The starting design is an 89-residue minibinder modelled against an Actinomycetes D-isomer specific 2-hydroxyacid dehydrogenase catalytic domain-containing protein, possibly just one domain of it. Its first strand pairs edge to edge with a target strand, its second and third strands face a target helix, and its second helix lies near the target's N-terminus.

Target: MRILVAGDHFVTPSLVASALGSDVDIATLLLPWPYEPFGPVAEVDEASGDESSLIAALAGVEVAVTQMAPFTERVIEAADALRLIVCTRGGPVNVNVAAAAKRASRSAPPPAATPRPPPNTPSP

Starting binder: GPDFDPDDTDMLIIQPAPDEGNPIYQVFVFATRRSDGARLDALVEFEAEPDEPITIRSQMLRTADHLAERGLDGPAAEIRRIVRTIFGQ

Predicted structure:
């Protein structure tokens, strides 16, 4: 299991990584906040850093831990192995939750050729 | 069975309780049951306890407990599996 810690200059990647177990494969990304202000990144808000750097850091990553990394649709679509986002930011305003749902829906095979969709009632 | 298995989990987004005044955890669960293609797209919200530990490990385990309490045993077990891998327990 490969984990990305996308930290910043206050909550640093090494500080967050020290809270994880000693035997995990940890990748780190240092976001430029607070030396650069956080703000909008594509369709998400209150994010730090750019999509391209985040996509590169997410290669082979299953779990991402962040406060401010920009999980846009573009990032989520490119992060093929990503299965869990732990985001400590409120909202989360920096995560496109609808894009996560849309990517998840593509993992299912389509219904048979004459579908009558069943009631979409999730189990409690 | 009719329940979602741990392997049916496609994506999870865990948002720990925000700061003081709004102690609500959120978890978004996206799963597809392999047996029949049924979808689970759920938002589960729960309140932090006053003395709740604030480590990443404790927050993930609390989330798994609340999912299990709501009958989402597959996603709960997937979170617990990830915790064991990350933290060794």

The structures and binding effects here are all computed, so treat them as plausible estimates that nobody has measured. Every edit is to the binder, and "the parent" means the best design so far.

The first mutant is M11→L, in strand 1, where methionine rests against target L82 and R83. It is predicted to bind more tightly than the start and becomes the parent. Leucine only grazes those residues and target R103, but the pose changes. Binder L12 gives up its backbone hydrogen bonds to target R83 and I85, and I13 and Q15 now do the strand pairing. The strand has slipped by one residue, swapping which way its side chains face, and that probably matters more than leucine's own contacts.

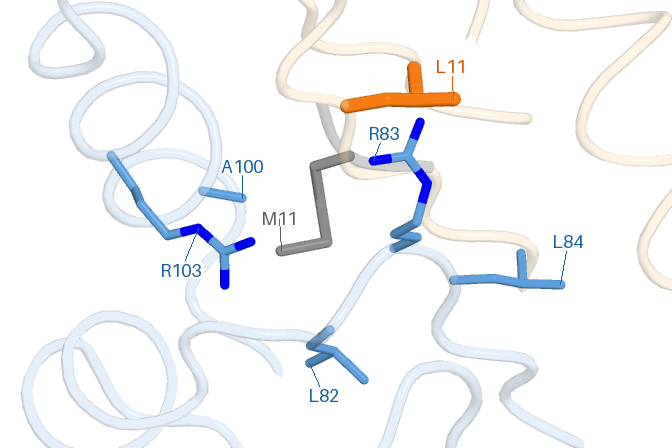
M11→L near target L82, R83 and R103, with the old side chain gray, the new one orange and target residues blue. Each close-up shows one of several predicted models, with close polar atoms joined by dashes; some don't hold up in repeat predictions, and the text doesn't count them.

Q15→F changes a strand 1 residue whose backbone pairs with target I85 and C87. In the model, this seems to hurt binding badly. The pairing survives and the ring reaches target L84 and V86, but binder T9 and D10 lose contacts with target R83 and S107. Perhaps the bulky ring unsettles the start of the strand.

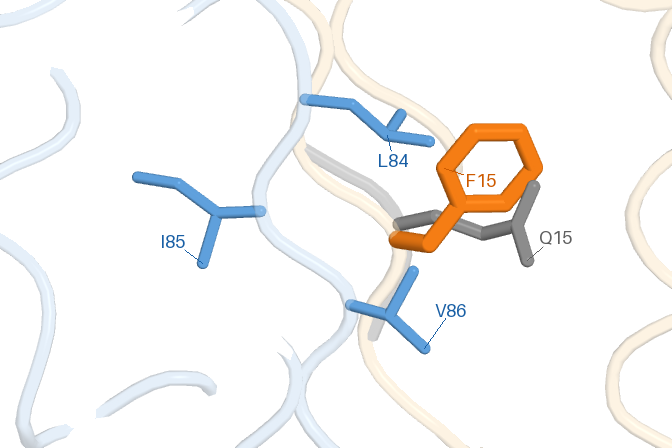
Q15→F beside target L84, I85 and V86.

In I14→M + P18→K + F30→I, the old I14 sits against target V95 and V97, loop residue P18 brushes target G90, and F30 in strand 2 covers target V97, A100 and A101. With these edits, predicted binding is severely impaired, and no reliable pose emerges. Disturbing two hydrophobic contacts at once could explain it, though the edits can't be separated.

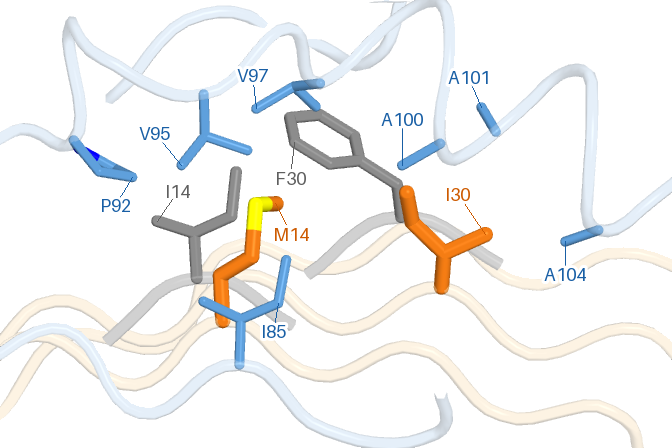
I14→M and F30→I with target V95, V97, A100 and A101.

I14→M + R39→V + E78→S replaces that same isoleucine, a strand 3 arginine hydrogen-bonded to target A101 and S105, and a helix 2 glutamate that forms a salt bridge with target R83. The mutant is predicted to bind more loosely than the parent. Valine hardly reaches the target helix and serine makes no lasting contact, so both polar links go. M14 takes over the pairing with target I85 and C87, suggesting a return to the starting strand alignment.

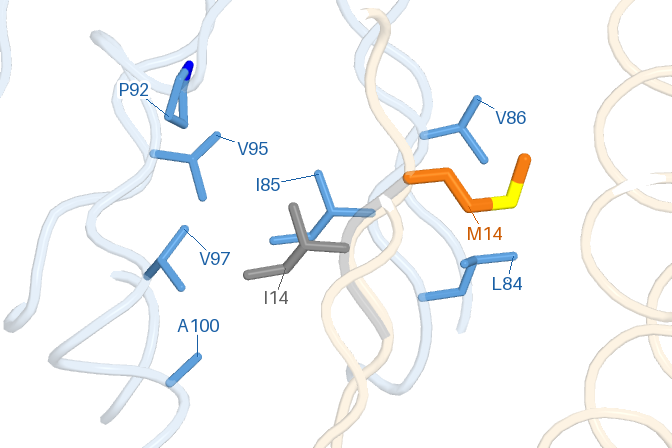
I14→M among target L84, I85, V86 and V97.

L12→I alters a strand 1 side chain nestled among target L82, R83, I85 and A100. The swap seems to hurt modelled binding. I12 instead meets target L84 and pairs with target R83 and I85, as position 12 did at the start. Isoleucine branches closer to the backbone, so it may fit leucine's pocket poorly enough to let the strand slip back.

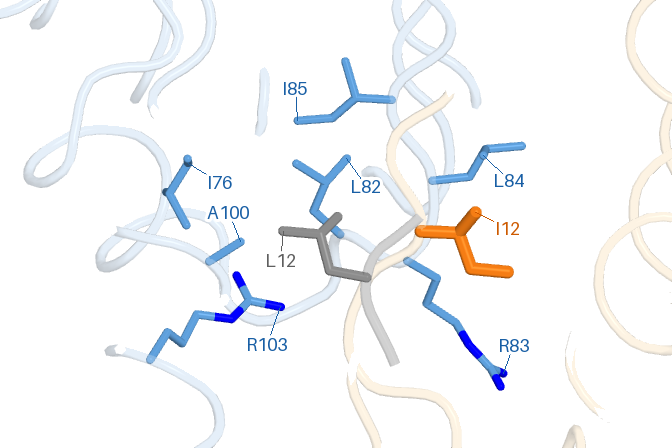
L12→I with target L82, R83, L84, I85 and A100.

D10→E + L11→F + R81→K replaces an aspartate hydrogen-bonded to target S107, the lightly touching L11, and a helix 2 arginine that bridges to target E62 but lies near the like-charged R83. Relative to the parent, computed binding is greatly impaired. E10 still bonds to target S107, while K81 has no persistent partner. F11 fills the pocket around target L82, I85 and A100, and L12 reverts to backbone pairing. A large residue at 11 may compete for the pocket and favor the old alignment.

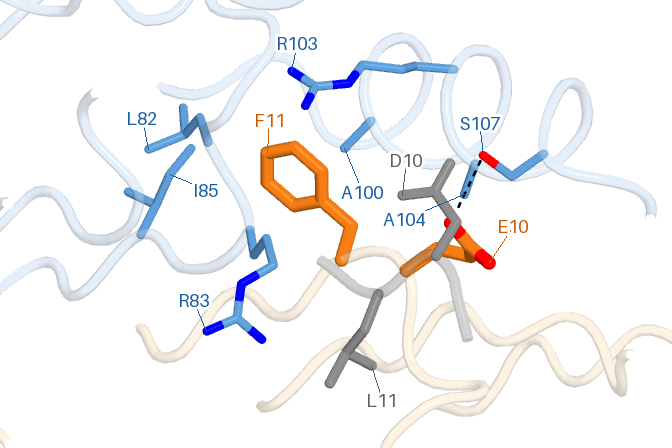
L11→F and D10→E near target L82, I85, A100 and S107.

F28→I changes a strand 2 ring that leans on target V97. Binding is predicted to be much looser than the parent's. Isoleucine still touches that valine, but the pose moves, pulling D10 off target S107 and L12 off target L82. The local contact doesn't explain so large an effect.

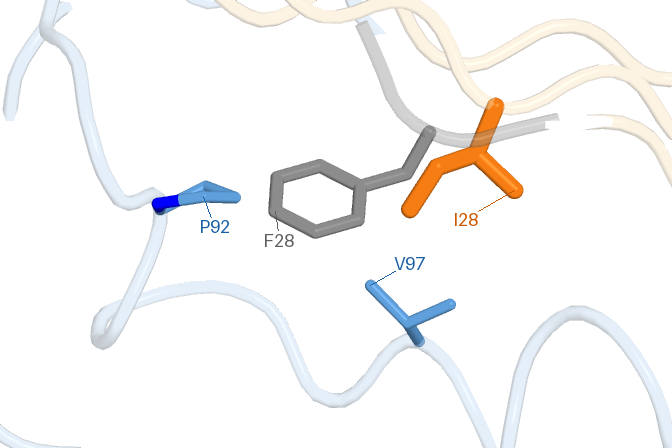
F28→I beside target P92 and V97.

E47→P sits in strand 3, where the glutamate has no regular contact with the target. It seems to hurt predicted binding a great deal. Proline makes no such contact either, yet the binder repositions. Proline lacks a backbone NH and restricts the chain, so it may distort the sheet supporting the interface.

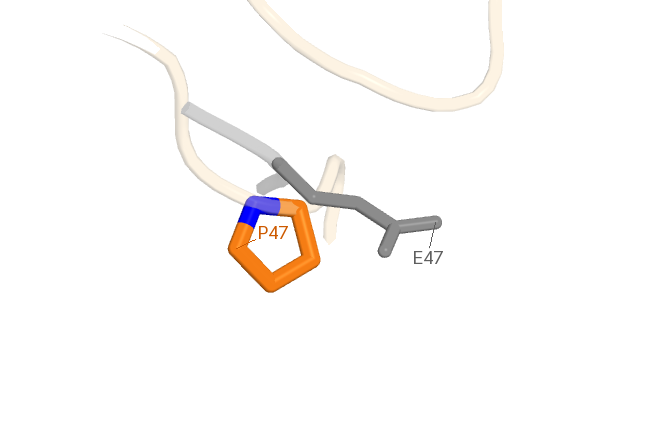
E47→P with the old binder laid onto the new pose and no target residue close enough to draw.

P6→L + D10→E + P16→A involves a loop proline hydrogen-bonded to target R83 through the backbone, the aspartate on target S107, and a strand 1 proline against target P92. This combination leaves modelled binding heavily impaired. A16 makes backbone bonds to target C87 and G90, but L6 lets go and E10 moves to target A104. L11 displaces L12 from the pocket, which suggests another strand slip, with no single edit clearly responsible.

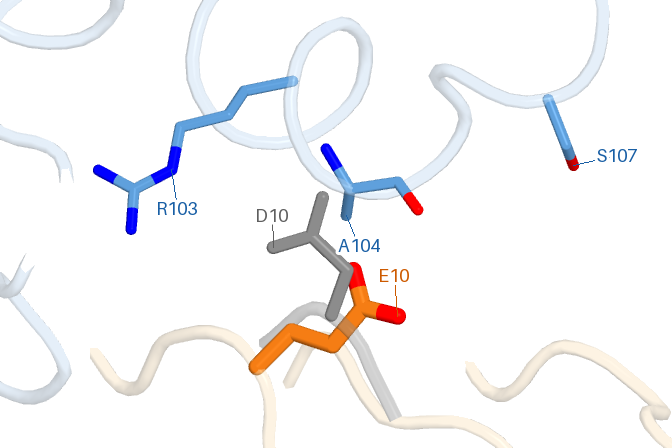
D10→E near target R103, A104 and S107.

L12→E puts an acid where leucine contacts target L82, R83, I85 and A100. The prediction is far looser binding than the parent's, with no trustworthy pose. Burying a charge in this mostly hydrophobic pocket is probably too costly, even with arginines nearby.

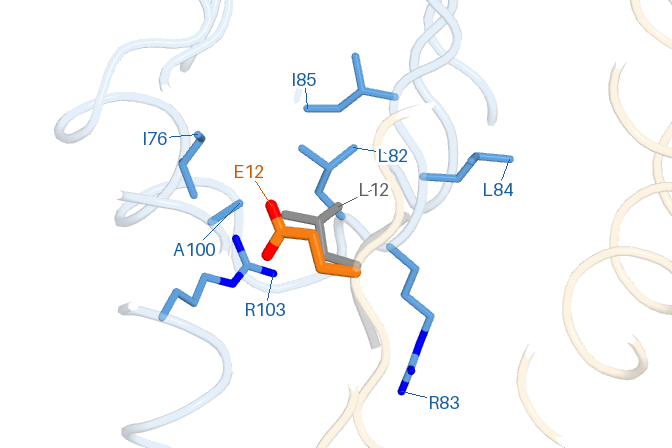
L12→E with target L82, R83, I85, A100 and R103.

In D19→N + F28→G + I86→V, loop residue D19 bonds to the backbone of target G91, F28 meets target V97, and I86 in helix 2 touches target I3 and L20. Together the edits seem to hurt computed binding. N19 only skims target R89 and G90, and G28 loses contact. The new valine keeps the old contacts and a backbone bond to target G21, and adds target V24, so the other two edits are likelier culprits.

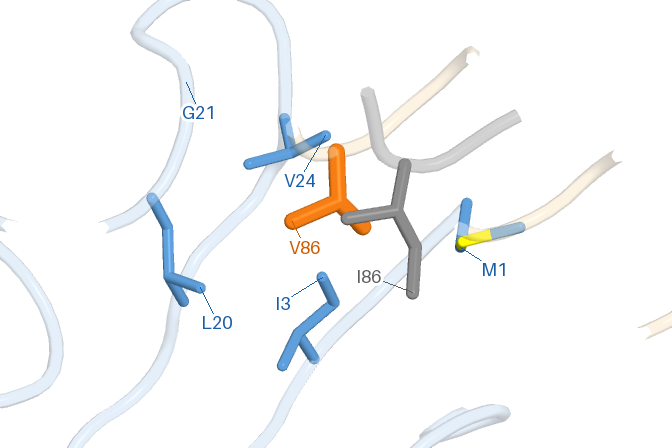
I86→V near target I3, L20, G21 and V24.

A17→Q changes the loop residue just past strand 1, which makes backbone bonds to target C87 and R89 and lies against target T88. The mutant is strongly impaired in predicted binding. Q17 holds none of these contacts and the pose shifts. Such a close backbone approach probably leaves room for only a small side chain.

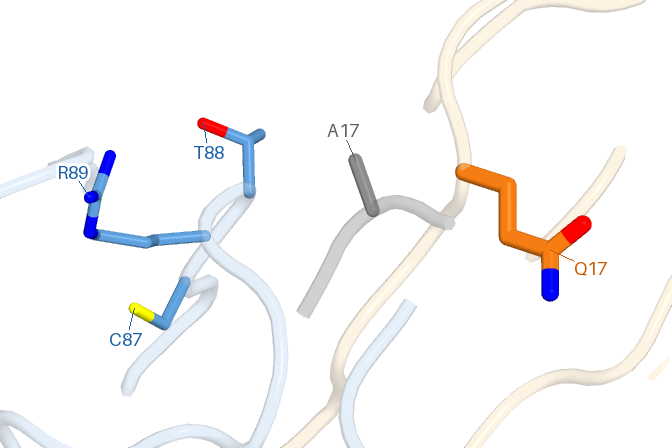
A17→Q beside target C87, T88 and R89.

P6→L + I13→T + R34→E replaces the proline bonded to target R83, a loop arginine near that same positive charge, and I13, which pairs with target R83 and I85 and covers L84. Binding is expected to be far looser than the parent's, and the model finds no convincing pose. Any relief of charge repulsion may be outweighed by putting polar threonine on the target's leucine.

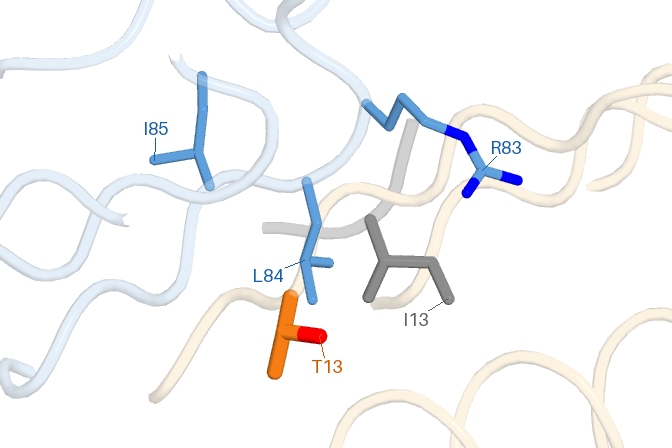
I13→T with target R83, L84 and I85.

D19→Q + F30→M + S35→L changes the aspartate bonded to target G91, the ring over target V97, A100 and A101, and a loop serine with no stable contact. The set seems very harmful to predicted binding, again leaving no dependable pose. Flexible methionine may be a poor substitute for a flat ring, but that edit isn't isolated.

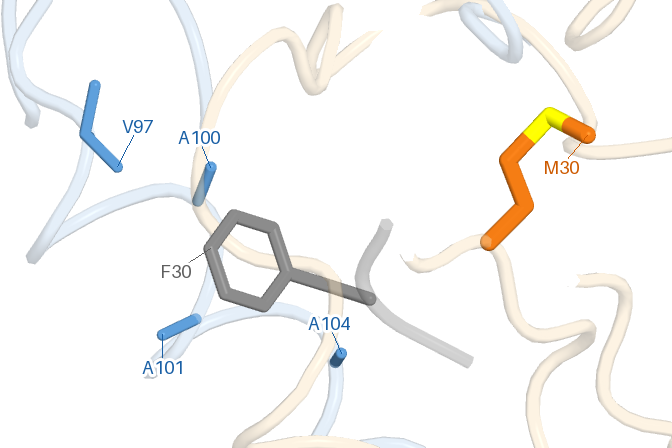
F30→M laid onto the earlier design's pose, near target V97, A100 and A101.

In P16→S + I56→P + I79→L, P16 touches target P92, I56 in helix 1 grazes target V16, L20 and V65, and I79 in helix 2 has no consistent contact. Carrying these edits, the binder is impaired in modelled binding. S16 reaches target G90 as well as P92, and L79 finds target L84, but P56 loses touch, as does D10 with target S107. A proline disrupting helix 1 could outweigh the added contacts.

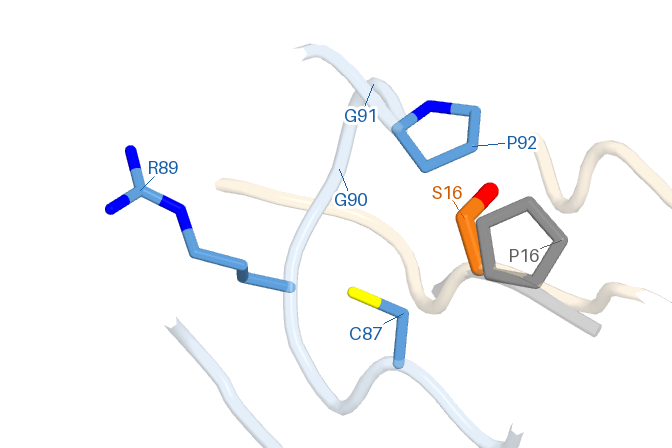
P16→S beside target G90, G91 and P92.

P16→A + F28→N + R39→Q replaces the proline on target P92, the ring on target V97, and the arginine bonded to target A101 and S105. It is predicted to bind more tightly than the parent, and all three edits carry forward. A16 touches target G90 and P92, N28 stays on V97, and Q39 bonds to the backbone of S105. Binder A17 and D19 gain hydrogen bonds to target G90, while Q26 replaces D19 as the partner of target G91. Smaller side chains may let this loop settle closer, but the credit belongs to the set.

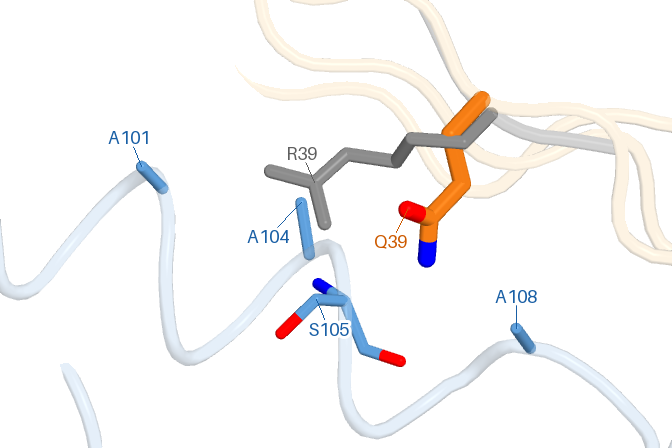
R39→Q near target A101, A104 and S105.

F30→H + R34→H + T85→R changes the ring on target V97, A100 and A101, an arginine now brushing target P109, and a helix 2 threonine on target M1. This seems to damage computed binding severely. The pose moves, H34 meets target S107 and R85 stays on M1, but H30 retains only V97. A smaller, more polar ring probably covers the two alanines poorly.

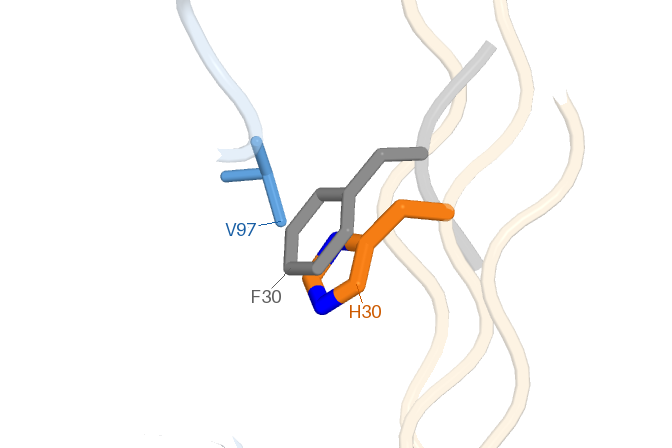
F30→H beside target V97, with the old binder laid onto the new pose.

L11→E + N28→E + F30→T replaces the leucine grazing target L82 and R83, the asparagine on target V97, and the same phenylalanine. Against the parent, predicted binding is greatly impaired. E11 gains a salt bridge to target R83, and T30 touches A100 and A101 and bonds to A100's backbone. However, T30 no longer covers target V97, and E28 sets a charge against it. The new polar bonds apparently can't make up for that.

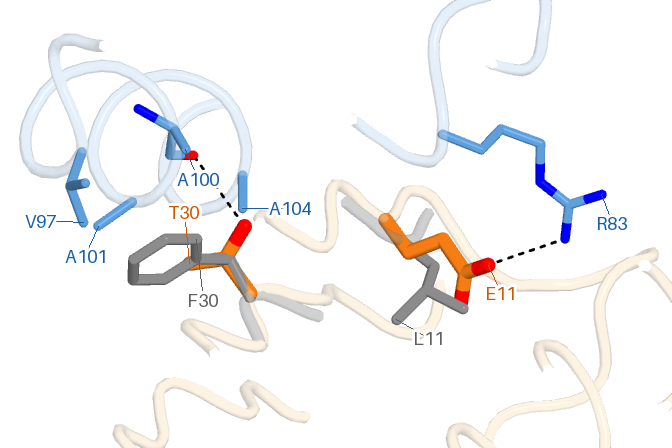
F30→T and L11→E with target R83, V97, A100 and A101.

The best design overall is M11→L + P16→A + F28→N + R39→Q, with a confidently modelled interface and far better predicted binding than the start.

Final binder: GPDFDPDDTDLLIIQAAPDEGNPIYQVNVFATRRSDGAQLDALVEFEAEPDEPITIRSQMLRTADHLAERGLDGPAAEIRRIVRTIFGQ

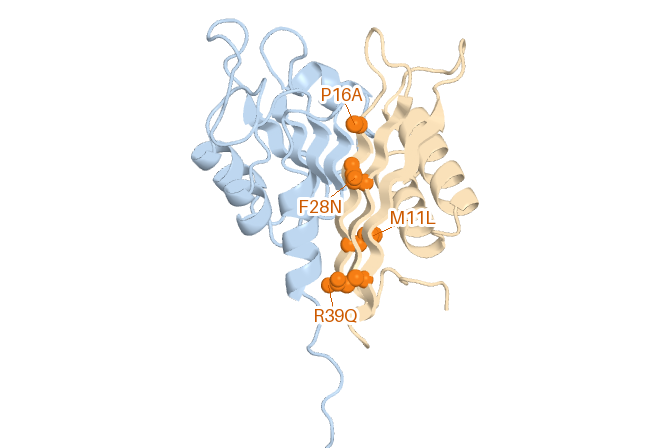
The whole final complex, with the target pale blue, the binder pale orange and side chains that differ from the start as orange spheres.

For this target, the predictions favor a strand whose positions 13, 15 and 17 make backbone bonds along target R83 to G90, with leucine at 11 supporting that alignment. They favor leucine at 12 for the pocket by target L82 and A100, isoleucine at 13 on target L84, isoleucine at 14 by target V95 and V97, and alanine at 17. Phenylalanine at 30 looks important over target V97, A100 and A101, although it was only replaced alongside other edits. A16, N28 and Q39 are favored as a group.

Around that core, the best model keeps binder D10 on target S107, E78 on target R83, and I82, I86 and F87 on the hydrophobic patch formed by target M1, I3, L20 and L84. The predictions argue against charge or a changed branch point at 12, bulk at 15 or 17, isoleucine at 28, and proline within the binder's third strand or, less certainly, its first helix. They also discourage trading the established strand alignment for extra local contacts.